Interviewer: The target is streptothricin hydrolase, or possibly one domain of it: MTRLLLLIDIQRDYFPGGRHPLVDPDSAADAAARLLAGFRTSGERVVHVQHVWDAPDAAFFAPATPGVEFDPRVAPDGEEHVIVKHQPNAFLGTGLESLLRAADADEIVVAGMMSSMCVDATVRAASDFGFNVAVAQDACAAPDLAYDGRTVPGAQVHLAFMAALDGTYARVADVDALVGELVAG

The starting design is a 68-residue minibinder: GRLKFSEFPDTPENRKLKRAGKRAYRVFKKHEMSIEEAVDLLLLMFPGYSEEEIRAVLEEARREYERE

The two are predicted to dock like this:
């Protein structure tokens, strides 16, 4: 069984000092780094997704700012592909579908940010395209969300979105379980 | 005597461990994980091996890396 790692939007604006900090983003990035080390150690393929908010009034991930850069823990190696996107769904307006079809992996393992937005949208789209998807839930992070004056803490946001994905769109698992399934090539 | 990976039998399983050990050591050298994290990673991926055997393969990988 072959796998491909898809890392979504683990970028500096989501961390303390950035323009859109998440809840516990460092814990998620540490877990993502462990997952990435596993894929590099197994010799299986890694694809990085970078979000760029290409608008003059971008609130974060603005072009040519430090905030758009990858967190150093998951910085791409020179041979690893980078897909740039401008929408939450990483398939929209990108070469991601063609890349994943050419890789012909049995399973796409997803980690990244935000659980409630780009991860959610991309996982659902990948499943709809017929890919088998696993989500490394402890390598994903979400913000506090608010609606109508009521706040949902980010940990509960994250849990709800993982629960909604699990079973129908993806299998949701911890990094260590997914790493334990990797096979050295 | 310390355990040396060069004395392991040439089996498919040991060849896989050797390849993974080389890659893990390179990941360690790029400062993406500590050597202890490399040990933990390999123990997770290769649950049939002891910590001593895992450390032996990483030591072999270190020697190969230094010859390059």
């Amino acid at each position: 069984m072959t796998r491909l790692l898809l890392l979504i939007d683990i970028q500096r604006d989501y961390f303390p000092g950035g323009r859109h900090p998440l809840v516990d983003p460092d814990s998620a990035a540490d877990a993502a780094a462990r997952l990435l080390a596993g894929f590099r150690t197994s010799g299986e393929r890694v694809v990085h997704v970078q979000h760029v908010w290409d608008a003059p009034d971008a609130a974060f991930f603005a072009p040519a700012t430090p905030g758009v850069e990858f967190d150093p823990r998951v910085a791409p190696d020179g041979e690893e592909h980078v897909i740039v996107k401008h929408q939450p769904n990483a398939f929209l307006g990108t070469g991601l579908e063609s890349l994943l079809r050419a890789a012909d992996a049995d399973e796409i393992v997803v980690a990244g940010m935000m659980s409630s937005m780009c991860v959610d949208a991309t996982v659902r789209a990948a499943s709809d395209f017929g890919f088998n998807v696993a989500v490394a839930q402890d390598a994903c992070a979400a913000p506090d969300l608010a609606y109508d004056g009521r706040t949902v803490p980010g940990a509960q946001v994250h849990l709800a979105f993982m629960a909604a994905l699990d079973g129908t769109y993806a299998r949701v698992a911890d990094v260590d379980a997914l790493v334990g399934e990797l096979v050295a090539g | 005597g310390r355990l040396k990976f060069s004395e392991f039998p040439d089996t498919p399983e040991n060849r896989k461990l050797k390849r993974a050990g080389k890659r893990a050591y390179r990941v360690f050298k790029k400062h993406e994980m500590s050597i202890e994290e490399a040990v933990d990673l390999l123990l997770l991926m290769f649950p049939g091996y002891s910590e001593e055997e895992i450390r032996a393969v990483l030591e072999e990988a270190r020697r190969e890396y230094e010859r390059e």

Where do they meet?

Designer: Mainly on the target's helical residues A37, G38, R40, T41, S42, D176 and V179, plus D77 and the chain's tail. The binder's first helix supplies R19, R23, V27 and K30, and its second supplies L41, L44 and M45. All structures and effects here come from comparing computed models, with nothing measured.

Interviewer: The first candidate is L41→I. That leucine rests against target A37, G38 and T41. What happens?

Designer: Predicted affinity increases, making this the incumbent, our best design so far. Isoleucine keeps target A37 and T41, while binder M45 gains target L182 and binder R23 loses its hydrogen bond to T41. The branched side chain may let the second helix settle more snugly.

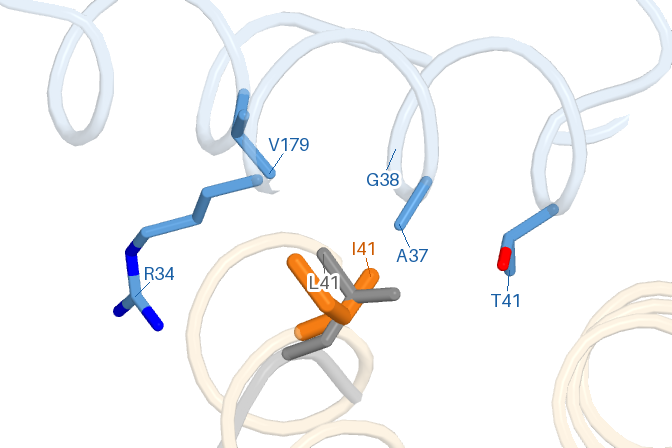
L41→I by target A37, G38 and T41, with the old side chain gray, the new one orange and target residues blue. Dashes in these pictures mark polar contacts in a single prediction; a bond that most other predictions lack is treated as absent in the text.

Interviewer: What about R19→S + A20→V + L44→E? R19 hydrogen-bonds to target G185's backbone, A20 grazes target T41 and A184, and L44 lies against target D176 and V179.

Designer: It is expected to be a much weaker binder. S19 has no lasting contact, V20 only brushes target T41, and E44 puts negative charge beside target D176. Repulsion is plausible, though no mutation is isolated.

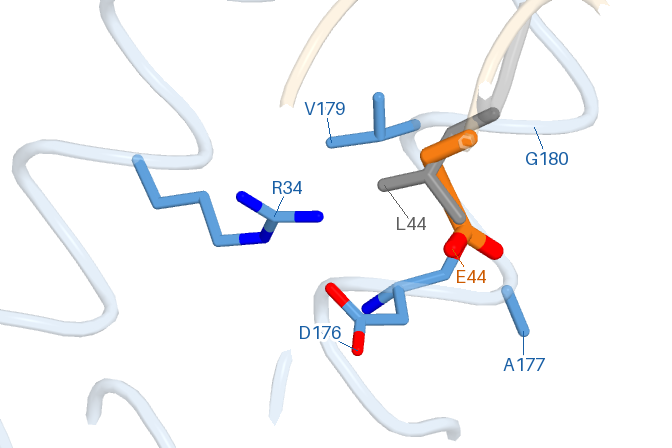
L44→E near target D176 and V179.

Interviewer: And A24→S + I41→Q + L44→V? A24 and I41 both contact target T41, I41 also meets A37, and L44 covers D176 and V179.

Designer: That is predicted to be strongly deleterious, and the model cannot place the binder reliably. Making nonpolar contacts polar or shorter may weaken the interface.

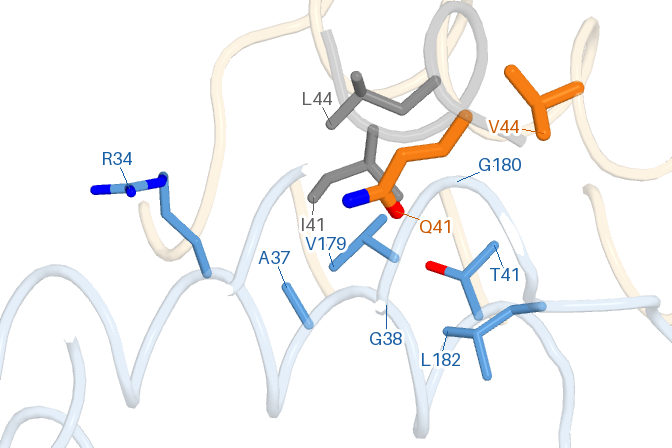
I41→Q + L44→V near target A37, T41 and V179.

Interviewer: Suppose I41→Y comes alone, replacing the side chain against target A37 and T41.

Designer: Predicted affinity decreases sharply, with no dependable binding mode. A tyrosine ring is probably too bulky where the helices approach so closely.

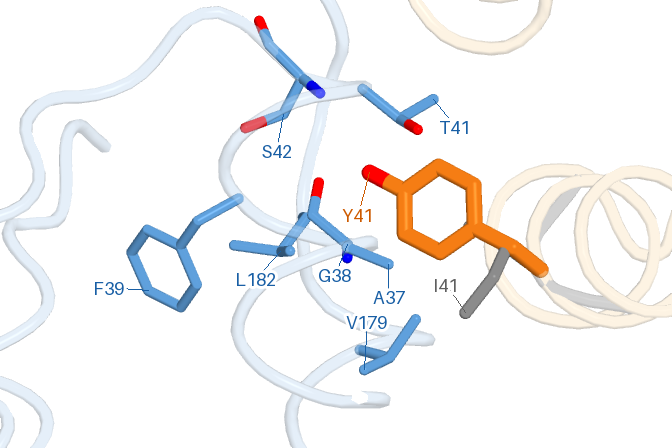
I41→Y, overlaid on the earlier pose, near target A37, G38 and T41.

Interviewer: How does R19→Y + A24→V + L44→Y fare? Those positions touch target G185, T41 and the D176/V179 pair, respectively.

Designer: It is predicted to bind far worse. Its placement is uncertain, so crowding by the added bulk is only a guess.

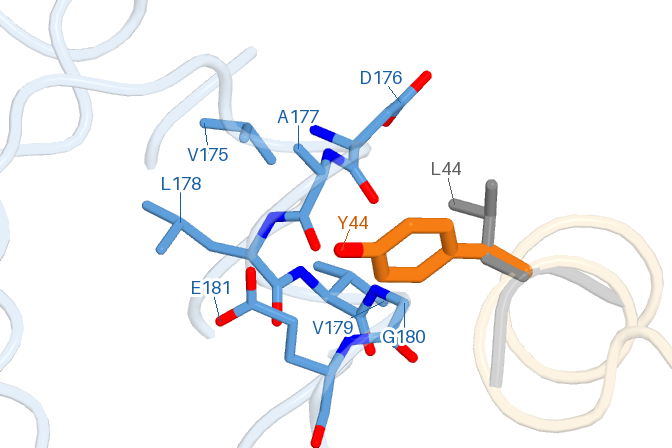
L44→Y, superimposed on the earlier pose, near target D176 and V179.

Interviewer: Take V27→T + I41→L + L44→A. V27 leans on target R40, I41 on A37 and T41, and L44 on D176 and V179.

Designer: The combination is expected to hurt badly, and no convincing arrangement emerges. The starting design accommodates leucine at 41, so suspicion falls more on the polar threonine or the stubby alanine.

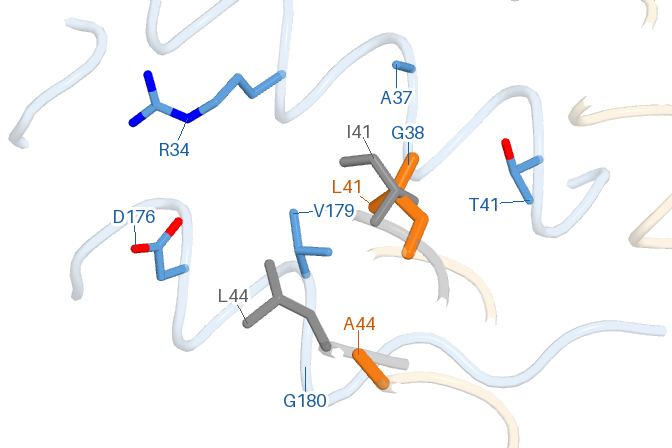
I41→L + L44→A near target A37, T41 and V179.

Interviewer: What does A20→R do, given that the alanine only skims target T41 and A184?

Designer: It is predicted to be highly deleterious. R20 reaches target S42, but binder R19 loses target G185 and binder R23 loses its hydrogen bond to S42. Another long, positive side chain may unsettle the neighbouring arginines.

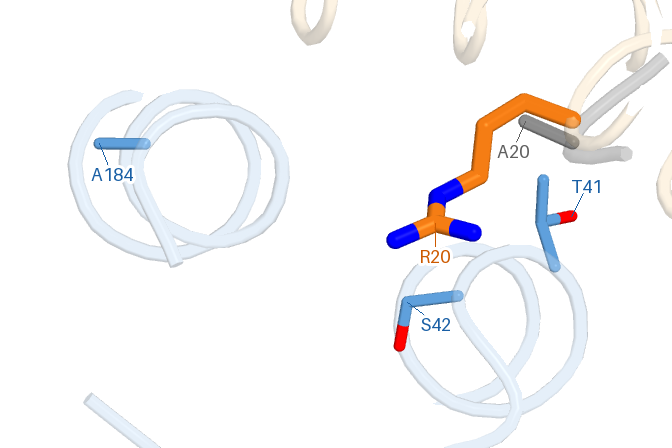
A20→R near target T41, S42 and A184.

Interviewer: Consider A24→Y + D40→S + I41→Y. A24 touches target T41, D40 grazes target R34, and I41 meets target A37 and T41.

Designer: Predicted affinity decreases steeply, leaving the pose unresolved. I41→Y does that alone, so we learn little about the other two.

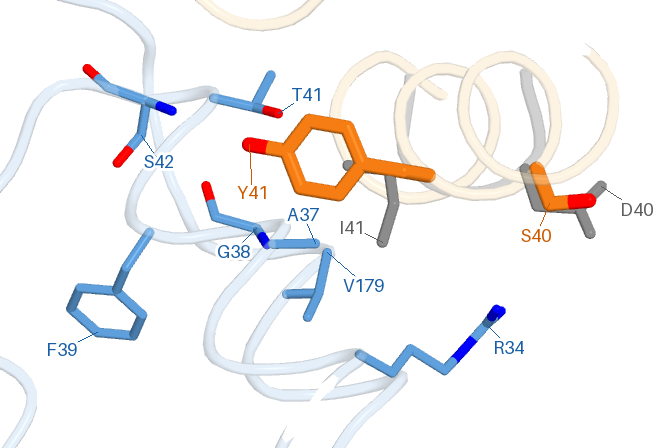
I41→Y + D40→S, laid onto the earlier pose, near target R34, A37 and T41.

Interviewer: What about V27→E, where the valine sits against target R40?

Designer: It is predicted to bind worse. E27 forms a salt bridge with target R40 but also approaches negatively charged D77. Binder A24 loses target T41, and binder H31 loses target R40. Those costs seem to outweigh the new ion pair.

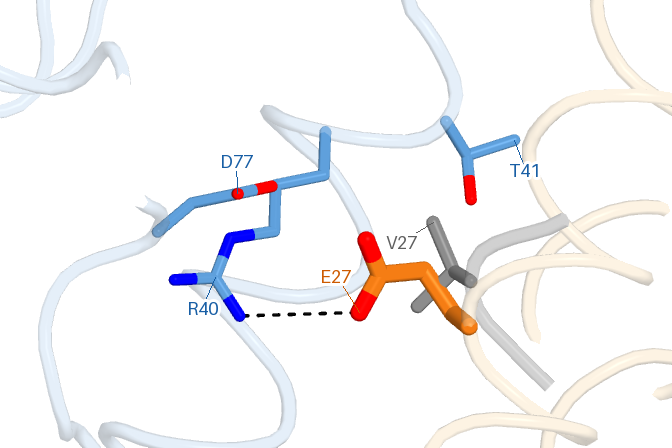
V27→E near target R40, T41 and D77.

Interviewer: And K22→R, at a first-helix position without stable target contact?

Designer: That is predicted to be neutral, so the incumbent stays. Arginine keeps the charge and makes no lasting contact either.

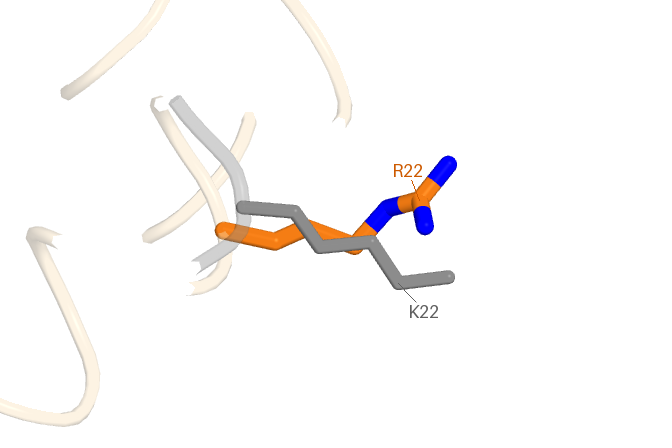
K22→R, with no target residue close enough to draw.

Interviewer: A24→G removes a methyl group that touches target T41. Does it matter?

Designer: Predicted affinity is essentially unchanged, and the alanine is kept. Glycine just brushes that threonine, suggesting the methyl contributes little.

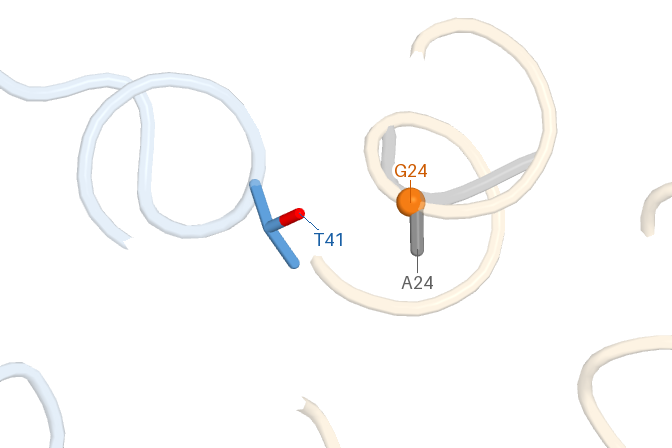
A24→G beside target T41.

Interviewer: Next is F5→Y + H31→F + M45→L. F5 is in a loop off the interface, H31 contacts target R40 and D77, and M45 spans target T41, S42, V179 and L182.

Designer: This is expected to be a far weaker binder. Y5 stays uninvolved, F31 keeps histidine's partners, and L45 loses target S42. Branched leucine may fit less well than flexible methionine, but the cause is not isolated.

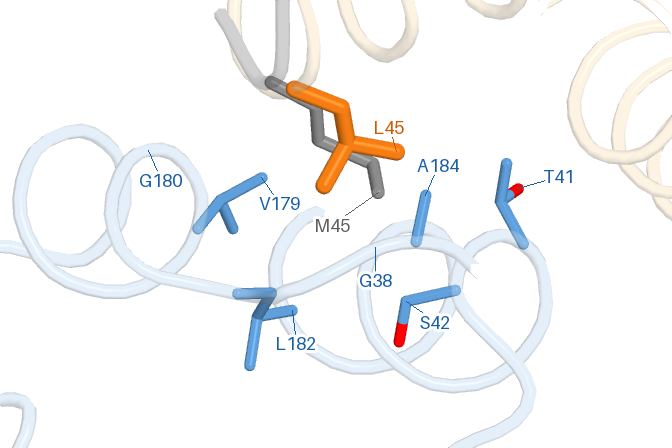
M45→L near target T41, S42, V179 and L182.

Interviewer: How about A20→I + H31→F + M33→Y? A20 skims target T41 and A184, H31 meets R40 and D77, and M33, in the loop after the first helix, touches A37.

Designer: The set is predicted to be beneficial and becomes the incumbent. I20 reaches target V183, F31 retains R40 and D77, and Y33 keeps A37 while hydrogen-bonding to R40. Binder K16 now hydrogen-bonds to target V183's backbone, and binder M45 adds target G38 and V183, though binder R19 loses G185 and A24 slips from T41. Broader nonpolar coverage and the new bonds may explain the gain, but no single mutation can take credit.

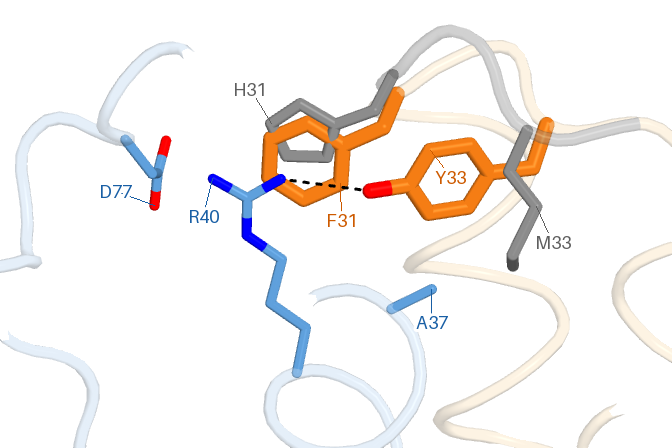
H31→F + M33→Y near target A37, R40 and D77.

Interviewer: What happens with L42→Y? That second-helix leucine hardly reaches target T41.

Designer: It is expected to hurt severely, and the model finds no trustworthy pose. So faint a contact cannot explain that; perhaps the ring disrupts packing between the binder's own helices.

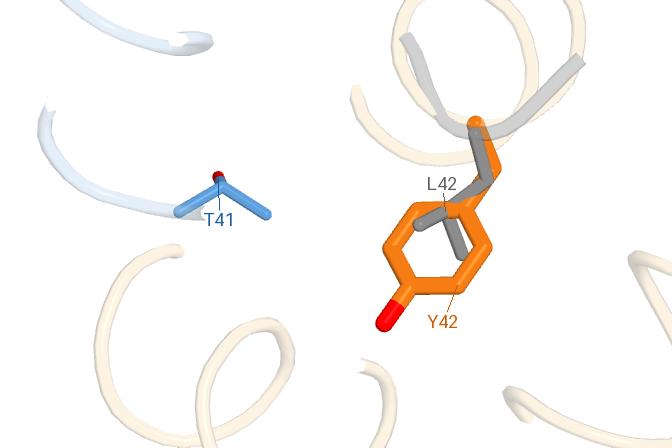
L42→Y near target T41.

Interviewer: And R23→M + A24→Q + F28→N? R23 lies along target T41, S42 and G43, hydrogen-bonding to S42's backbone. A24 grazes target T41, and F28 grazes A37 and T41.

Designer: That candidate is predicted to bind much worse, with its position left uncertain. Methionine cannot supply arginine's hydrogen bond, and the polar replacements may disturb packing, but the effects are inseparable.

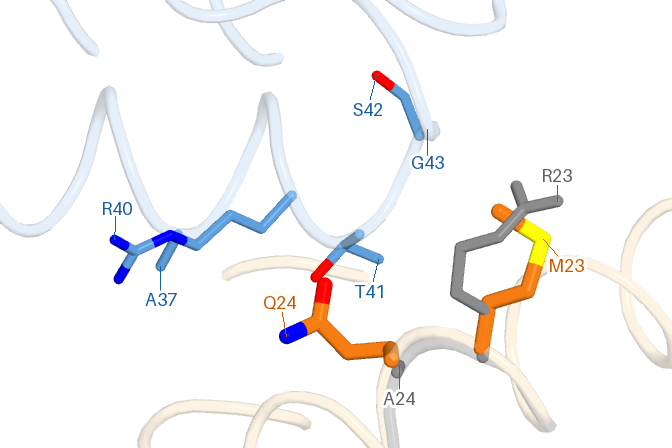
R23→M + A24→Q, overlaid on the earlier pose, near target T41, S42 and G43.

Interviewer: What about K4→R, in a loop with no persistent target contact?

Designer: It is expected to make no real difference and is not carried forward. The arginine also stays off the interface.

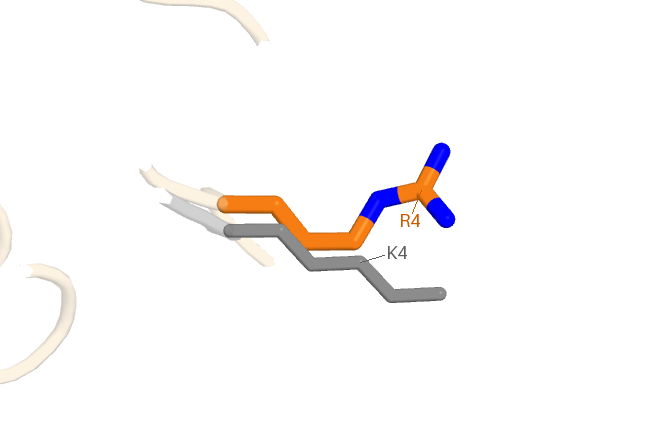
K4→R, with no target residue near enough to show.

Interviewer: S34→D changes another loop residue without lasting target contact. What is the result?

Designer: Predicted affinity increases, giving a new incumbent. Binder D34 has no steady partner on the target, so contacts do not explain it. Aspartate might stabilize the start of the second helix.

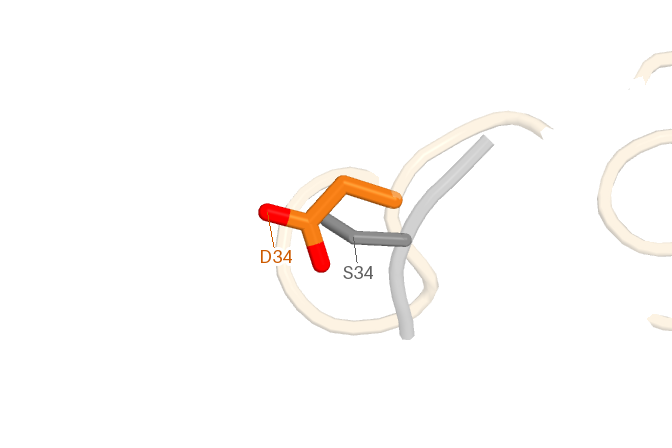
S34→D, with no target residue within drawing range.

Interviewer: Then A24→S + I41→V + M45→T? A24 brushes target T41, I41 now rests on V179, and M45 covers G38, T41, V179, L182 and V183.

Designer: Together they are predicted to be strongly deleterious. S24 and V41 make only glancing contacts, and T45 keeps just target V179. Binder E37 and D40 engage target R34, the latter through a salt bridge, but that apparently cannot replace the lost nonpolar packing.

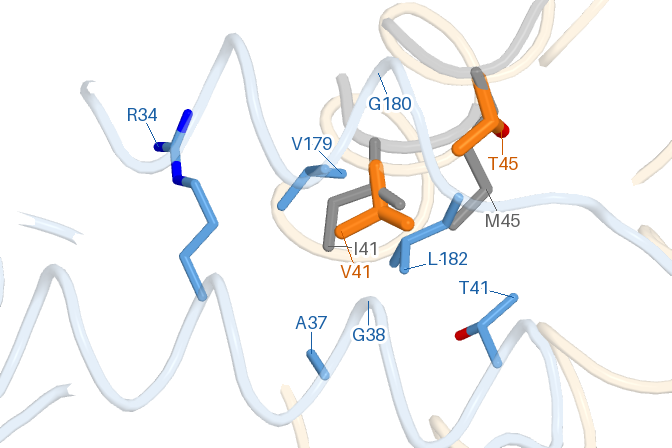
M45→T + I41→V near target G38, T41, V179 and L182.

Interviewer: Which design comes out best?

Designer: The one carrying A20→I + H31→F + M33→Y + S34→D + L41→I. It is predicted to bind far better than the start, with a confidently modelled interface. Its sequence is: GRLKFSEFPDTPENRKLKRIGKRAYRVFKKFEYDIEEAVDILLLMFPGYSEEEIRAVLEEARREYERE

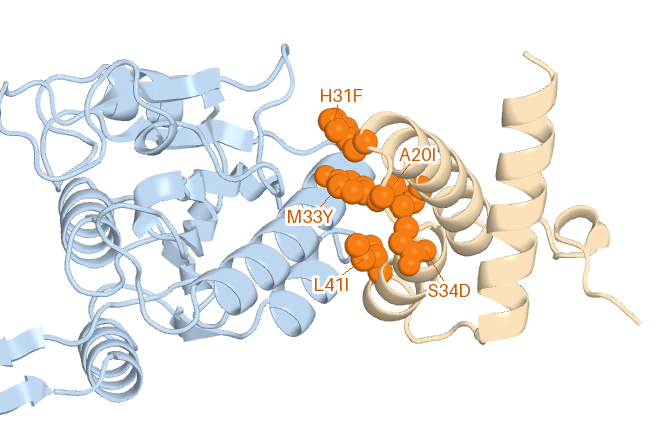
The whole final complex, with the target pale blue, the binder pale orange and side chains that differ from the start as orange spheres.

Interviewer: So what does this target want from a binder?

Designer: The predictions favor well-fitted nonpolar side chains over target A37, G38, T41, V179, L182 and V183. The best design uses I41, L44 and a long, flexible M45 there, supported by I20, F28 and F46. Around target R40, it places V27 and the aromatic F31 and Y33. Polar anchors line the edge: binder K16 hydrogen-bonds to target V183's backbone, R23 to the backbone of target R40 and T41, and K30 pairs with target D77. Aspartate is favored at binder position 34, for unclear reasons.

Single mutations argue against tyrosine at binder positions 41 and 42, arginine at 20 and glutamate at 27. Combinations suggest, less firmly, keeping R23, avoiding acid near target D176 and not shortening 44 or 45. In these models, a new salt bridge does not make up for lost packing.